# Side-chain replacements in a nanobody against TusB

The target is the sulfurtransferase TusB from Gammaproteobacteria.

Target sequence: MILHTVNKPPSHAALSDCLAVMASDDLMLLIEDGVYCLHEVSGDSRVHVLTPDLEARGLWDRLPAELTAVDYAGFVGLCTRVNKIKTWA

Starting nanobody, numbered sequentially rather than by an antibody scheme: EVQLVESGGGLVQPGGSLRLSCAASGYTYIIIGIGWYRQAPGKGREFVAAIDLEGNTWYADSVKGRFTISRDNSKNTVYLQMNSLRAEDTAVYYCAAITVYSAEFIYWGQGTQVTVSS

A model of the two together, with the target as the first chain:
């Protein structure tokens, strides 16, 4: 089980490259500018979004209901569930 | 960048105790949590325990009730108290710093050997 982090907006290949290789039991966390990908992945239960980065960009009210927002403690919690973290930048 | 130094590993009898320490230095303000992972010979690395900035703790099911993670009140030092040790706890224990706003989201220590053997 891998936690994938995406920190680039949807105009970058990072999200599509990540989705192409993610296993069904992998997790994704959108961080920094990657939070702009939120509507691209709104139906994917593997995807989480970092709350401080949503708030910093004024995107909190636009979070789709099916996506899970996590704070920093939630980020630590995700890391404890996986044996590898992969960065898509 | 962040540097991690583990200490406290060694040889111990079954049922015994050890206390591991992990001291973080460098750009420690980016750390949101510190934890322990372990790797036994021929196995993958597995989560053991973690603690965050607010004092929340996580434990693997295999160590709950036996291991306790804690943090120094003013330092980036984390302790793992390991009680009731079993042969299956034998592994290299790695400290891990979980960070934000860095090219690396986890920084690893070099590891400390824990051996539980009669």
């Amino acid at each position: 089980m891998i936690l994938h982090t995406v920190n680039k907006p949807p105009s970058h290949a990072a999200l599509s490259d990540c989705l192409a290789v993610m296993a069904s039991d992998d997790l994704m966390l959108l961080i920094e500018d990657g939070v702009y990908c939120l509507h691209e992945v709104s139906g994917d239960s593997r995807v989480h979004v970092l709350t401080p980065d949503l708030e910093a960009r004024g995107l909190w009210d636009r979070l789709p209901a099916e996506l899970t927002a996590v704070d920093y403690a939630g980020f630590v919690g995700l890391c404890t569930r996986v044996n590898k973290i992969k960065t898509w930048a | 960048e962040v540097q991690l130094v583990e200490s406290g590993g060694g040889l111990v009898q079954p049922g015994g105790s050890l206390r591991l320490s992990c001291a973080a230095s460098g750009y420690t303000y980016i750390i949101i949590g510190i934890g322990w992972y372990r790797q036994a010979p021929g196995k993958g690395r597995e989560f053991v325990a973690a603690i965050d900035l607010e004092g929340n703790t996580w434990y693997a099911d295999s160590v709950k009730g036996r291991f306790t993670i804690s943090r120094d009140n003013s330092k980036n030092t984390v302790y793992l108290q390991m009680n009731s040790l079993r042969a299956e706890d034998t592994a290299v224990y790695y400290c891990a710093a979980i960070t934000v706003y860095s090219a690396e989201f986890i920084y690893w220590g070099q590891g400390t050997q824990v051996t539980v053997s009669s």

All structures and effects on binding described here are computed predictions, not measurements.

## Step 1: Ile32→Val

The binder's Ile32, in CDR1, rests against Tyr72, Phe75 and Val76 on a target helix. The Ile32→Val variant is predicted to bind more tightly than the starting design and becomes the baseline.

Valine keeps the same partners with one carbon fewer. Nearby, the binder's Trp58 gains contact with target Ala73, Ile98 with Phe75, and Tyr101 with Leu50, although Tyr101 loses its hydrogen bond to target Tyr72. The smaller hydrophobic side chain may let its neighbours settle closer.

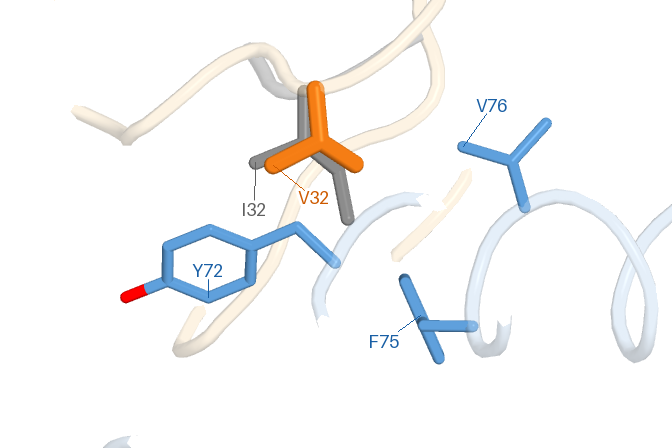
Ile32→Val beside target Tyr72, Phe75 and Val76, with the old side chain gray, the new one orange and target residues blue. These views use one predicted model apiece and draw its polar contacts as dashes; only those that persist from model to model count as bonds in the text.

## Step 2: Ser102→Gly

The binder's Ser102, in CDR3, has no lasting contact with the target. After Ser102→Gly, the binder is expected to bind much as before, so serine stays.

Glycine makes no steady contact either, though the neighbouring Tyr101 now leans on target Tyr72. The serine hydroxyl appears to contribute little.

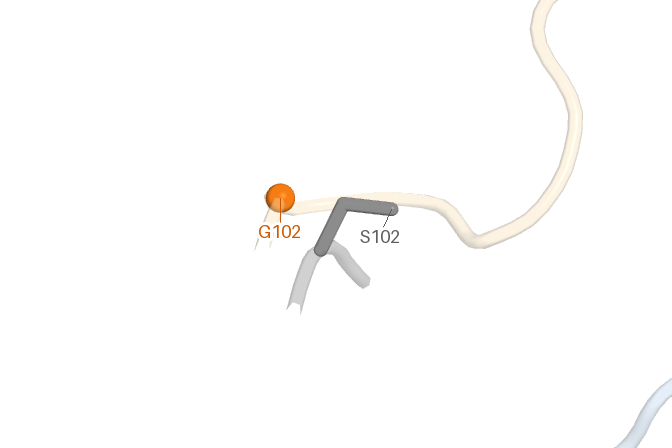
Ser102→Gly, with no target residue near enough to draw.

## Step 3: Phe105→His and Ile106→Tyr

In the binder's CDR3, Phe105 lies against target Thr5, Ile31, Phe75 and Ile85, while Ile106 touches Ile85. With both replacements, the complex is predicted to form more readily, and the pair enters the baseline.

His105 gives up Ile31 and Phe75 but stays against Thr5 and Ile85, and it hydrogen-bonds to Thr5 and Thr87. Tyr106 keeps Ile85 and bonds to the backbone of target Cys79. The binder's Ala103 also gains a backbone hydrogen bond to Thr87, and Tyr101 packs against and bonds to target Tyr72. Polar rings plausibly suit these strands, where threonine hydroxyls lie beside hydrophobic surface, but neither replacement can take the credit alone.

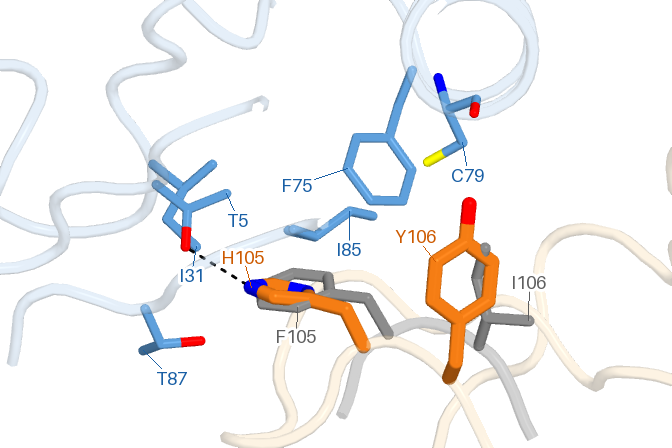
Phe105→His and Ile106→Tyr with target Thr5, Ile31, Phe75, Cys79, Ile85 and Thr87.

## Step 4: Ala103→Gly

The binder's Ala103 reaches target Thr87 through a backbone hydrogen bond. For the Ala103→Gly variant, the modelled interface binds no differently, and alanine is retained.

Glycine makes the same bond, which presumably has no need of the methyl group.

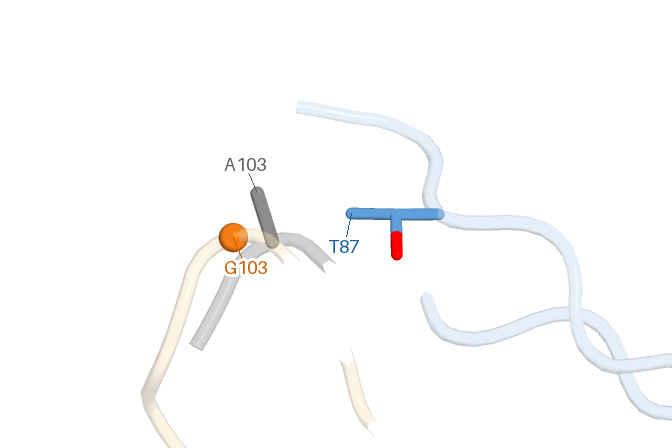
Ala103→Gly beside target Thr87.

## Step 5: Thr99→Ser

The binder's Thr99, in CDR3, only grazes target Phe75. Given Thr99→Ser, the variant is expected to roughly equal the baseline in binding, and it is not adopted.

Serine brushes Phe75 just as lightly, so removing the methyl group seems to sacrifice little.

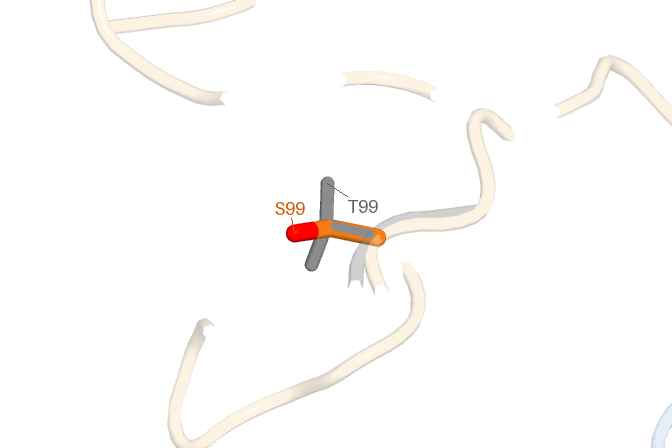
Thr99→Ser, with no target residue close enough to show.

## Step 6: Ala103→Val

This replacement puts a branched side chain on the binder residue whose backbone bonds to target Thr87. The Ala103→Val variant is predicted to bind about as tightly as the baseline, which stays unchanged.

The bond persists and valine finds no new partner. With glycine, alanine and valine faring alike, the backbone seems to be what counts here.

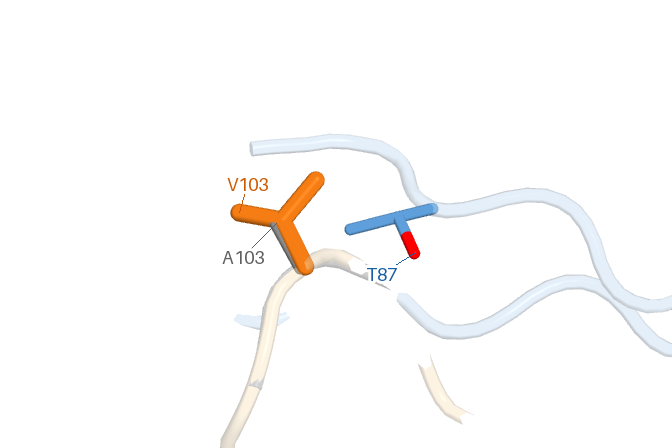
Ala103→Val next to target Thr87.

## Step 7: Val100→Tyr

The binder's Val100, in CDR3, sits against the rings of target Tyr72 and Phe75. After Val100→Tyr, the binder is predicted to bind far more loosely, so valine remains.

Tyr100 keeps Tyr72, leaves Phe75, and extends to target Ile31 and Leu50, with a hydrogen bond to Asp53. The binder's His105 picks up Phe75, but Tyr101 loses its own contacts with Leu50 and Asp53, including a hydrogen bond. The larger ring appears to displace its neighbour, so its new contacts come at the expense of existing ones.

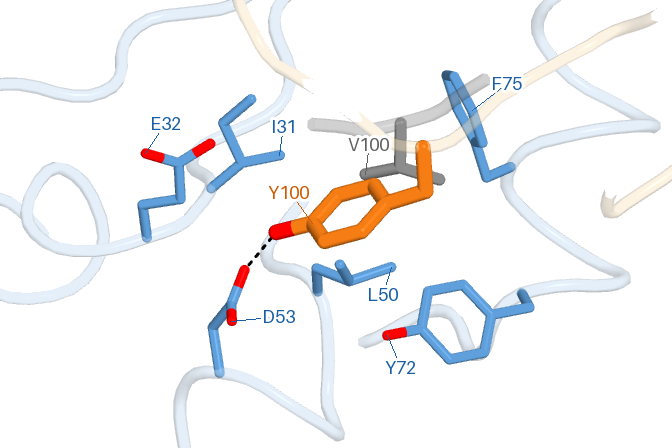
Val100→Tyr among target Ile31, Glu32, Leu50, Asp53, Tyr72 and Phe75.

## Step 8: Trp58→Leu and Ser102→Ala

The binder's Trp58, in CDR2, covers target Ala73, Val76, Gly77 and Thr80, whereas Ser102 has no steady partner. Upon these replacements, the complex is predicted to form about as readily, and neither is kept.

Leu58 only skims Val76, Gly77 and Thr80, and Ala102 finds no partner. The binder's Ala103 and His105 lose their bonds to target Thr87, while His105 gains contact with Phe75 and Tyr106 packs against Cys79. These gains may offset the losses, and tryptophan does not appear indispensable.

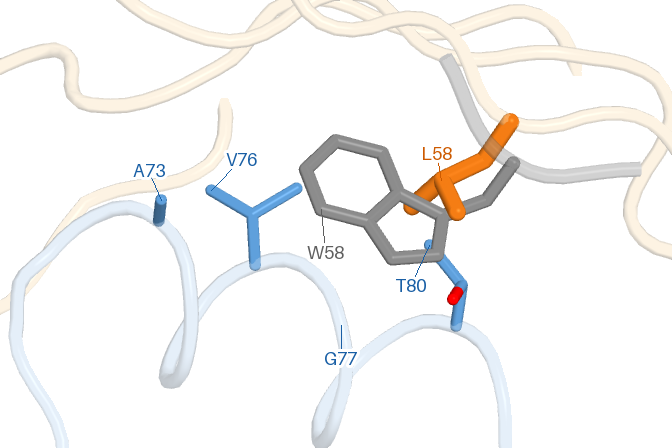
Trp58→Leu facing target Ala73, Val76, Gly77 and Thr80.

## Step 9: Tyr106→Phe

The binder's Tyr106 touches target Ile85 and hydrogen-bonds to the backbone of Cys79. For the Tyr106→Phe variant, computed binding is essentially no different, and tyrosine stays.

Without the hydroxyl the bond is gone, but the ring rests on both Cys79 and Ile85, and the binder's His105 gains target Phe75. Packing can apparently substitute for this hydrogen bond.

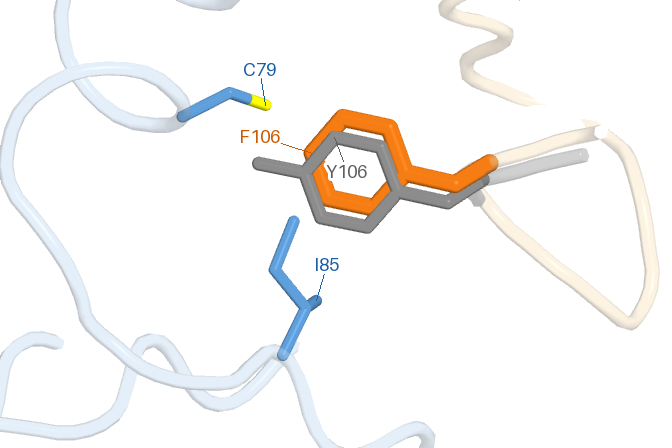
Tyr106→Phe with target Cys79 and Ile85.

## Step 10: Ile98→Thr and Ser102→Thr

In the binder's CDR3, Ile98 presses on target Phe75, and Ser102 makes no lasting contact. Given both replacements, the variant is expected to fall far short of the baseline in binding and is set aside.

No reliable bound arrangement emerges, so new contacts cannot be read. Position 102 has tolerated glycine and alanine, which casts suspicion on placing a hydroxyl at position 98 against a hydrophobic surface. However, a branched residue at 102 could also disturb the loop.

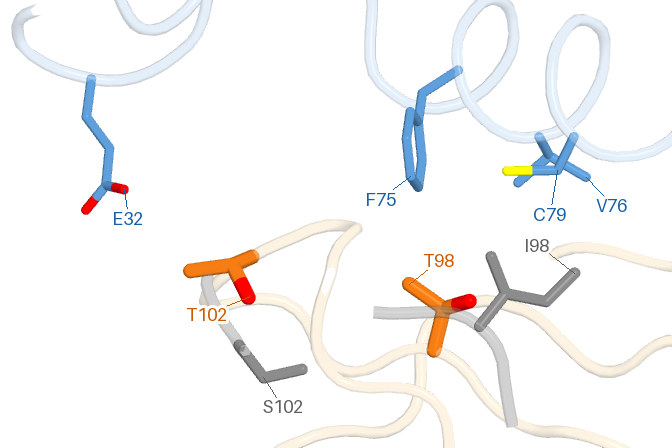
Ile98→Thr and Ser102→Thr laid onto the earlier design's pose, with target Glu32, Phe75, Val76 and Cys79.

## Step 11: Gly33→Tyr and Trp58→Thr

The binder's Gly33, in CDR1, just brushes target Val76, and Trp58 spans the helix from Ala73 to Thr80. This double variant is predicted to bind far less tightly than the baseline and is dropped.

Its position on the target is too uncertain to assign contacts. Tyrosine may not fit where glycine sat, and threonine offers much less hydrophobic surface than tryptophan or leucine. Either or both could be responsible.

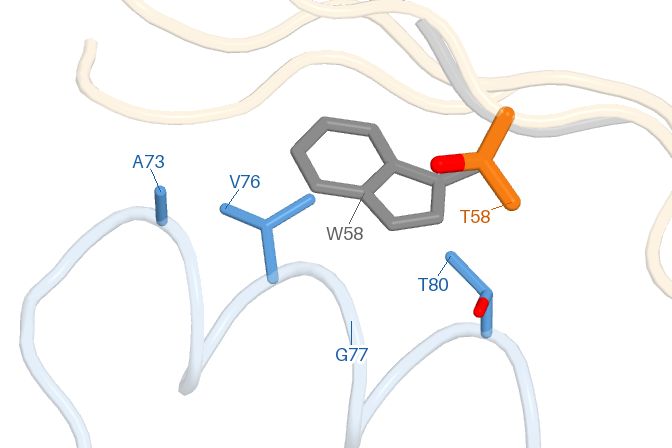
Trp58→Thr laid onto the earlier design's pose, beside target Ala73, Val76, Gly77 and Thr80.

## Step 12: Trp58→His and His105→Tyr

The binder's Trp58 lies along the target helix, while His105 touches target Thr5 and Ile85 and bonds to Thr5 and Thr87. After both replacements, the binder is predicted to bind more loosely, and the baseline stands.

His58 retains only Thr80, while the binder's Asp52 now meets target Ala73 and Val76. Tyr105 preserves histidine's contacts and adds Phe75, but the binder's Ala103 loses its bond to Thr87. The binder's Glu54 also comes near target Asp71, pairing like charges. Repulsion and a more polar cover for the helix could explain the decline, though the two replacements cannot be separated.

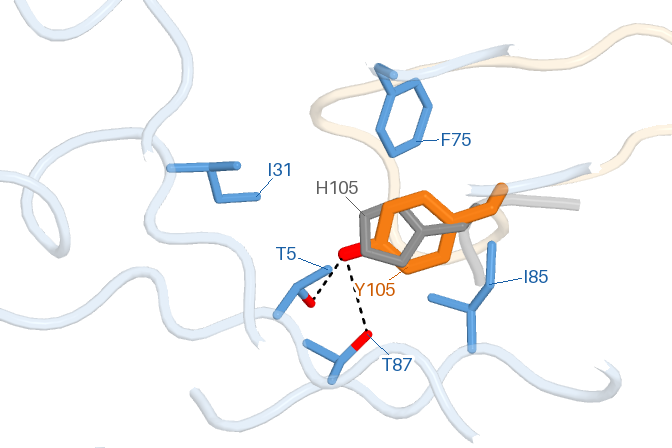
His105→Tyr with target Thr5, Ile31, Phe75, Ile85 and Thr87.

## Step 13: Asp52→Phe

The binder's Asp52, in CDR2, makes only glancing contact with target Ala73 and Val76. Upon Asp52→Phe, the complex is predicted to form far less readily, so aspartate is kept.

The variant has no dependable pose. A hydrophobic ring might seem suited to alanine and valine, but it may be too large for the gap, or aspartate may help shape the loop.

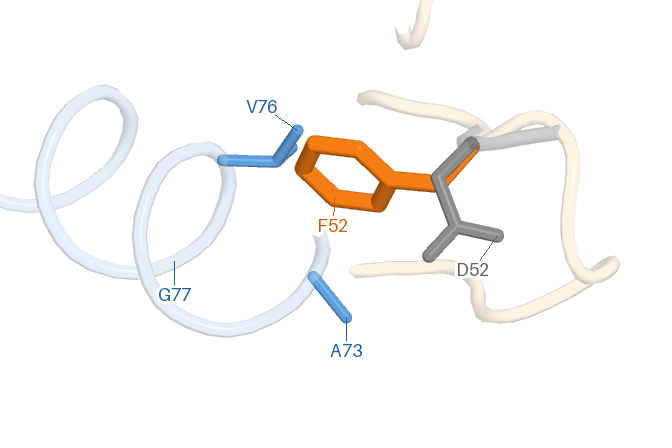
Asp52→Phe laid onto the earlier design's pose, near target Ala73, Val76 and Gly77.

## Step 14: Val32→Thr and Gly33→Asn

The binder's Val32 nestles against target Tyr72, Phe75 and Val76, and Gly33 lightly touches Val76. For this variant, the interface is predicted to bind much worse, and both replacements are discarded.

Again, no trustworthy arrangement is found. Threonine resembles valine in shape but brings a hydroxyl to a hydrophobic patch, while asparagine adds polar bulk. Both variants that replace Gly33 fare badly, hinting at limited room, although each carries another change.

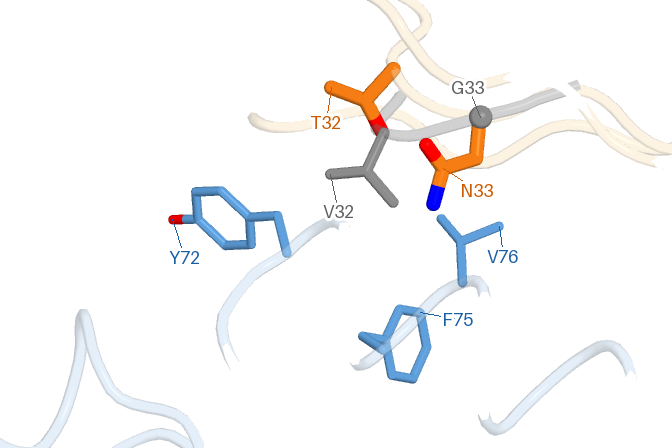
Val32→Thr and Gly33→Asn laid onto the earlier design's pose, with target Tyr72, Phe75 and Val76.

## Step 15: His105→Gly

The binder's His105 bonds to target Thr5 and Thr87 and rests on Thr5 and Ile85. Given His105→Gly, the variant is expected to fall short of the baseline in binding, so histidine remains.

Glycine loses these hydrogen bonds and scarcely reaches Ile85, and a new contact between the binder's Tyr101 and target Ile31 does not seem to compensate. This single replacement supports a contribution from the histidine side chain, without separating packing from hydrogen bonding.

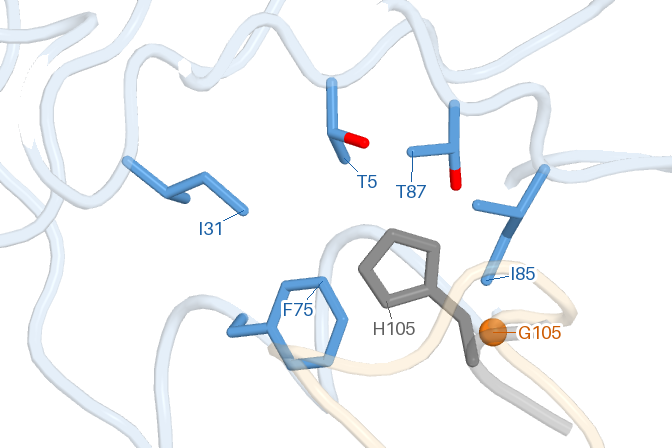
His105→Gly with target Thr5, Ile31, Phe75, Ile85 and Thr87.

## Step 16: Leu53→Thr and Thr99→Val

The binder's Leu53, in CDR2, has no steady target contact, and Thr99 only grazes target Phe75. The double variant is predicted to bind more tightly than the baseline, and both replacements are carried forward.

Thr53 still has no partner and Val99 remains marginal, although the binder's His105 now rests on target Phe75. That contact also appears in variants with no predicted gain, so the contacts do not explain this result, and neither replacement is isolated.

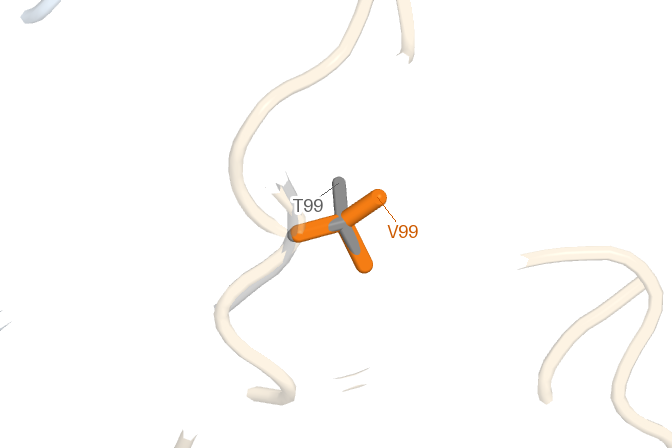
Thr99→Val, with no target residue within drawing range.

## The final design

The best design comes from step 16 and carries Ile32→Val, Leu53→Thr, Thr99→Val, Phe105→His and Ile106→Tyr. It is predicted to bind far better than the starting nanobody, with moderate confidence in the modelled interface.

Final sequence: EVQLVESGGGLVQPGGSLRLSCAASGYTYIIVGIGWYRQAPGKGREFVAAIDTEGNTWYADSVKGRFTISRDNSKNTVYLQMNSLRAEDTAVYYCAAIVVYSAEHYYWGQGTQVTVSS

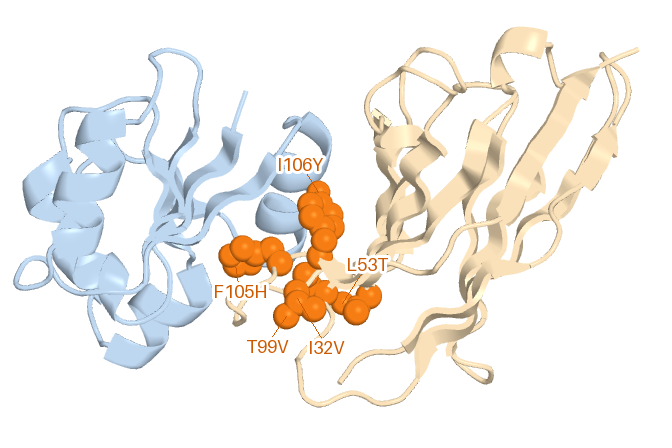
The final complex, with the target pale blue, the binder pale orange and side chains that differ from the start as orange spheres.

## What TusB wants from a binder

The predictions favor compact hydrophobic side chains against target Tyr72, Phe75 and Val76, supplied by the binder's Val32, Ile98 and Val100. Further along that helix, the binder's Trp58 covers Ala73 through Thr80, and framework Phe47 also meets Thr80. Leucine appears tolerable at position 58. The binder's Tyr101 packs against target Glu32 and Leu50 and bonds to Asp53 and Tyr72.

At the target's strands, the predictions favor a ring at binder position 105 that can pack while bonding to Thr5 and Thr87, as histidine does. Either tyrosine or phenylalanine serves at 106, against target Ile85. Binder position 103 contributes through its backbone and, like 102, accepts several small residues.

The predictions argue against bulky rings at binder positions 52 and 100, and against removing the side chain at 105. Less certainly, since these changes came in pairs, they disfavor enlarging Gly33 or placing polar residues at 32, 58 and 98.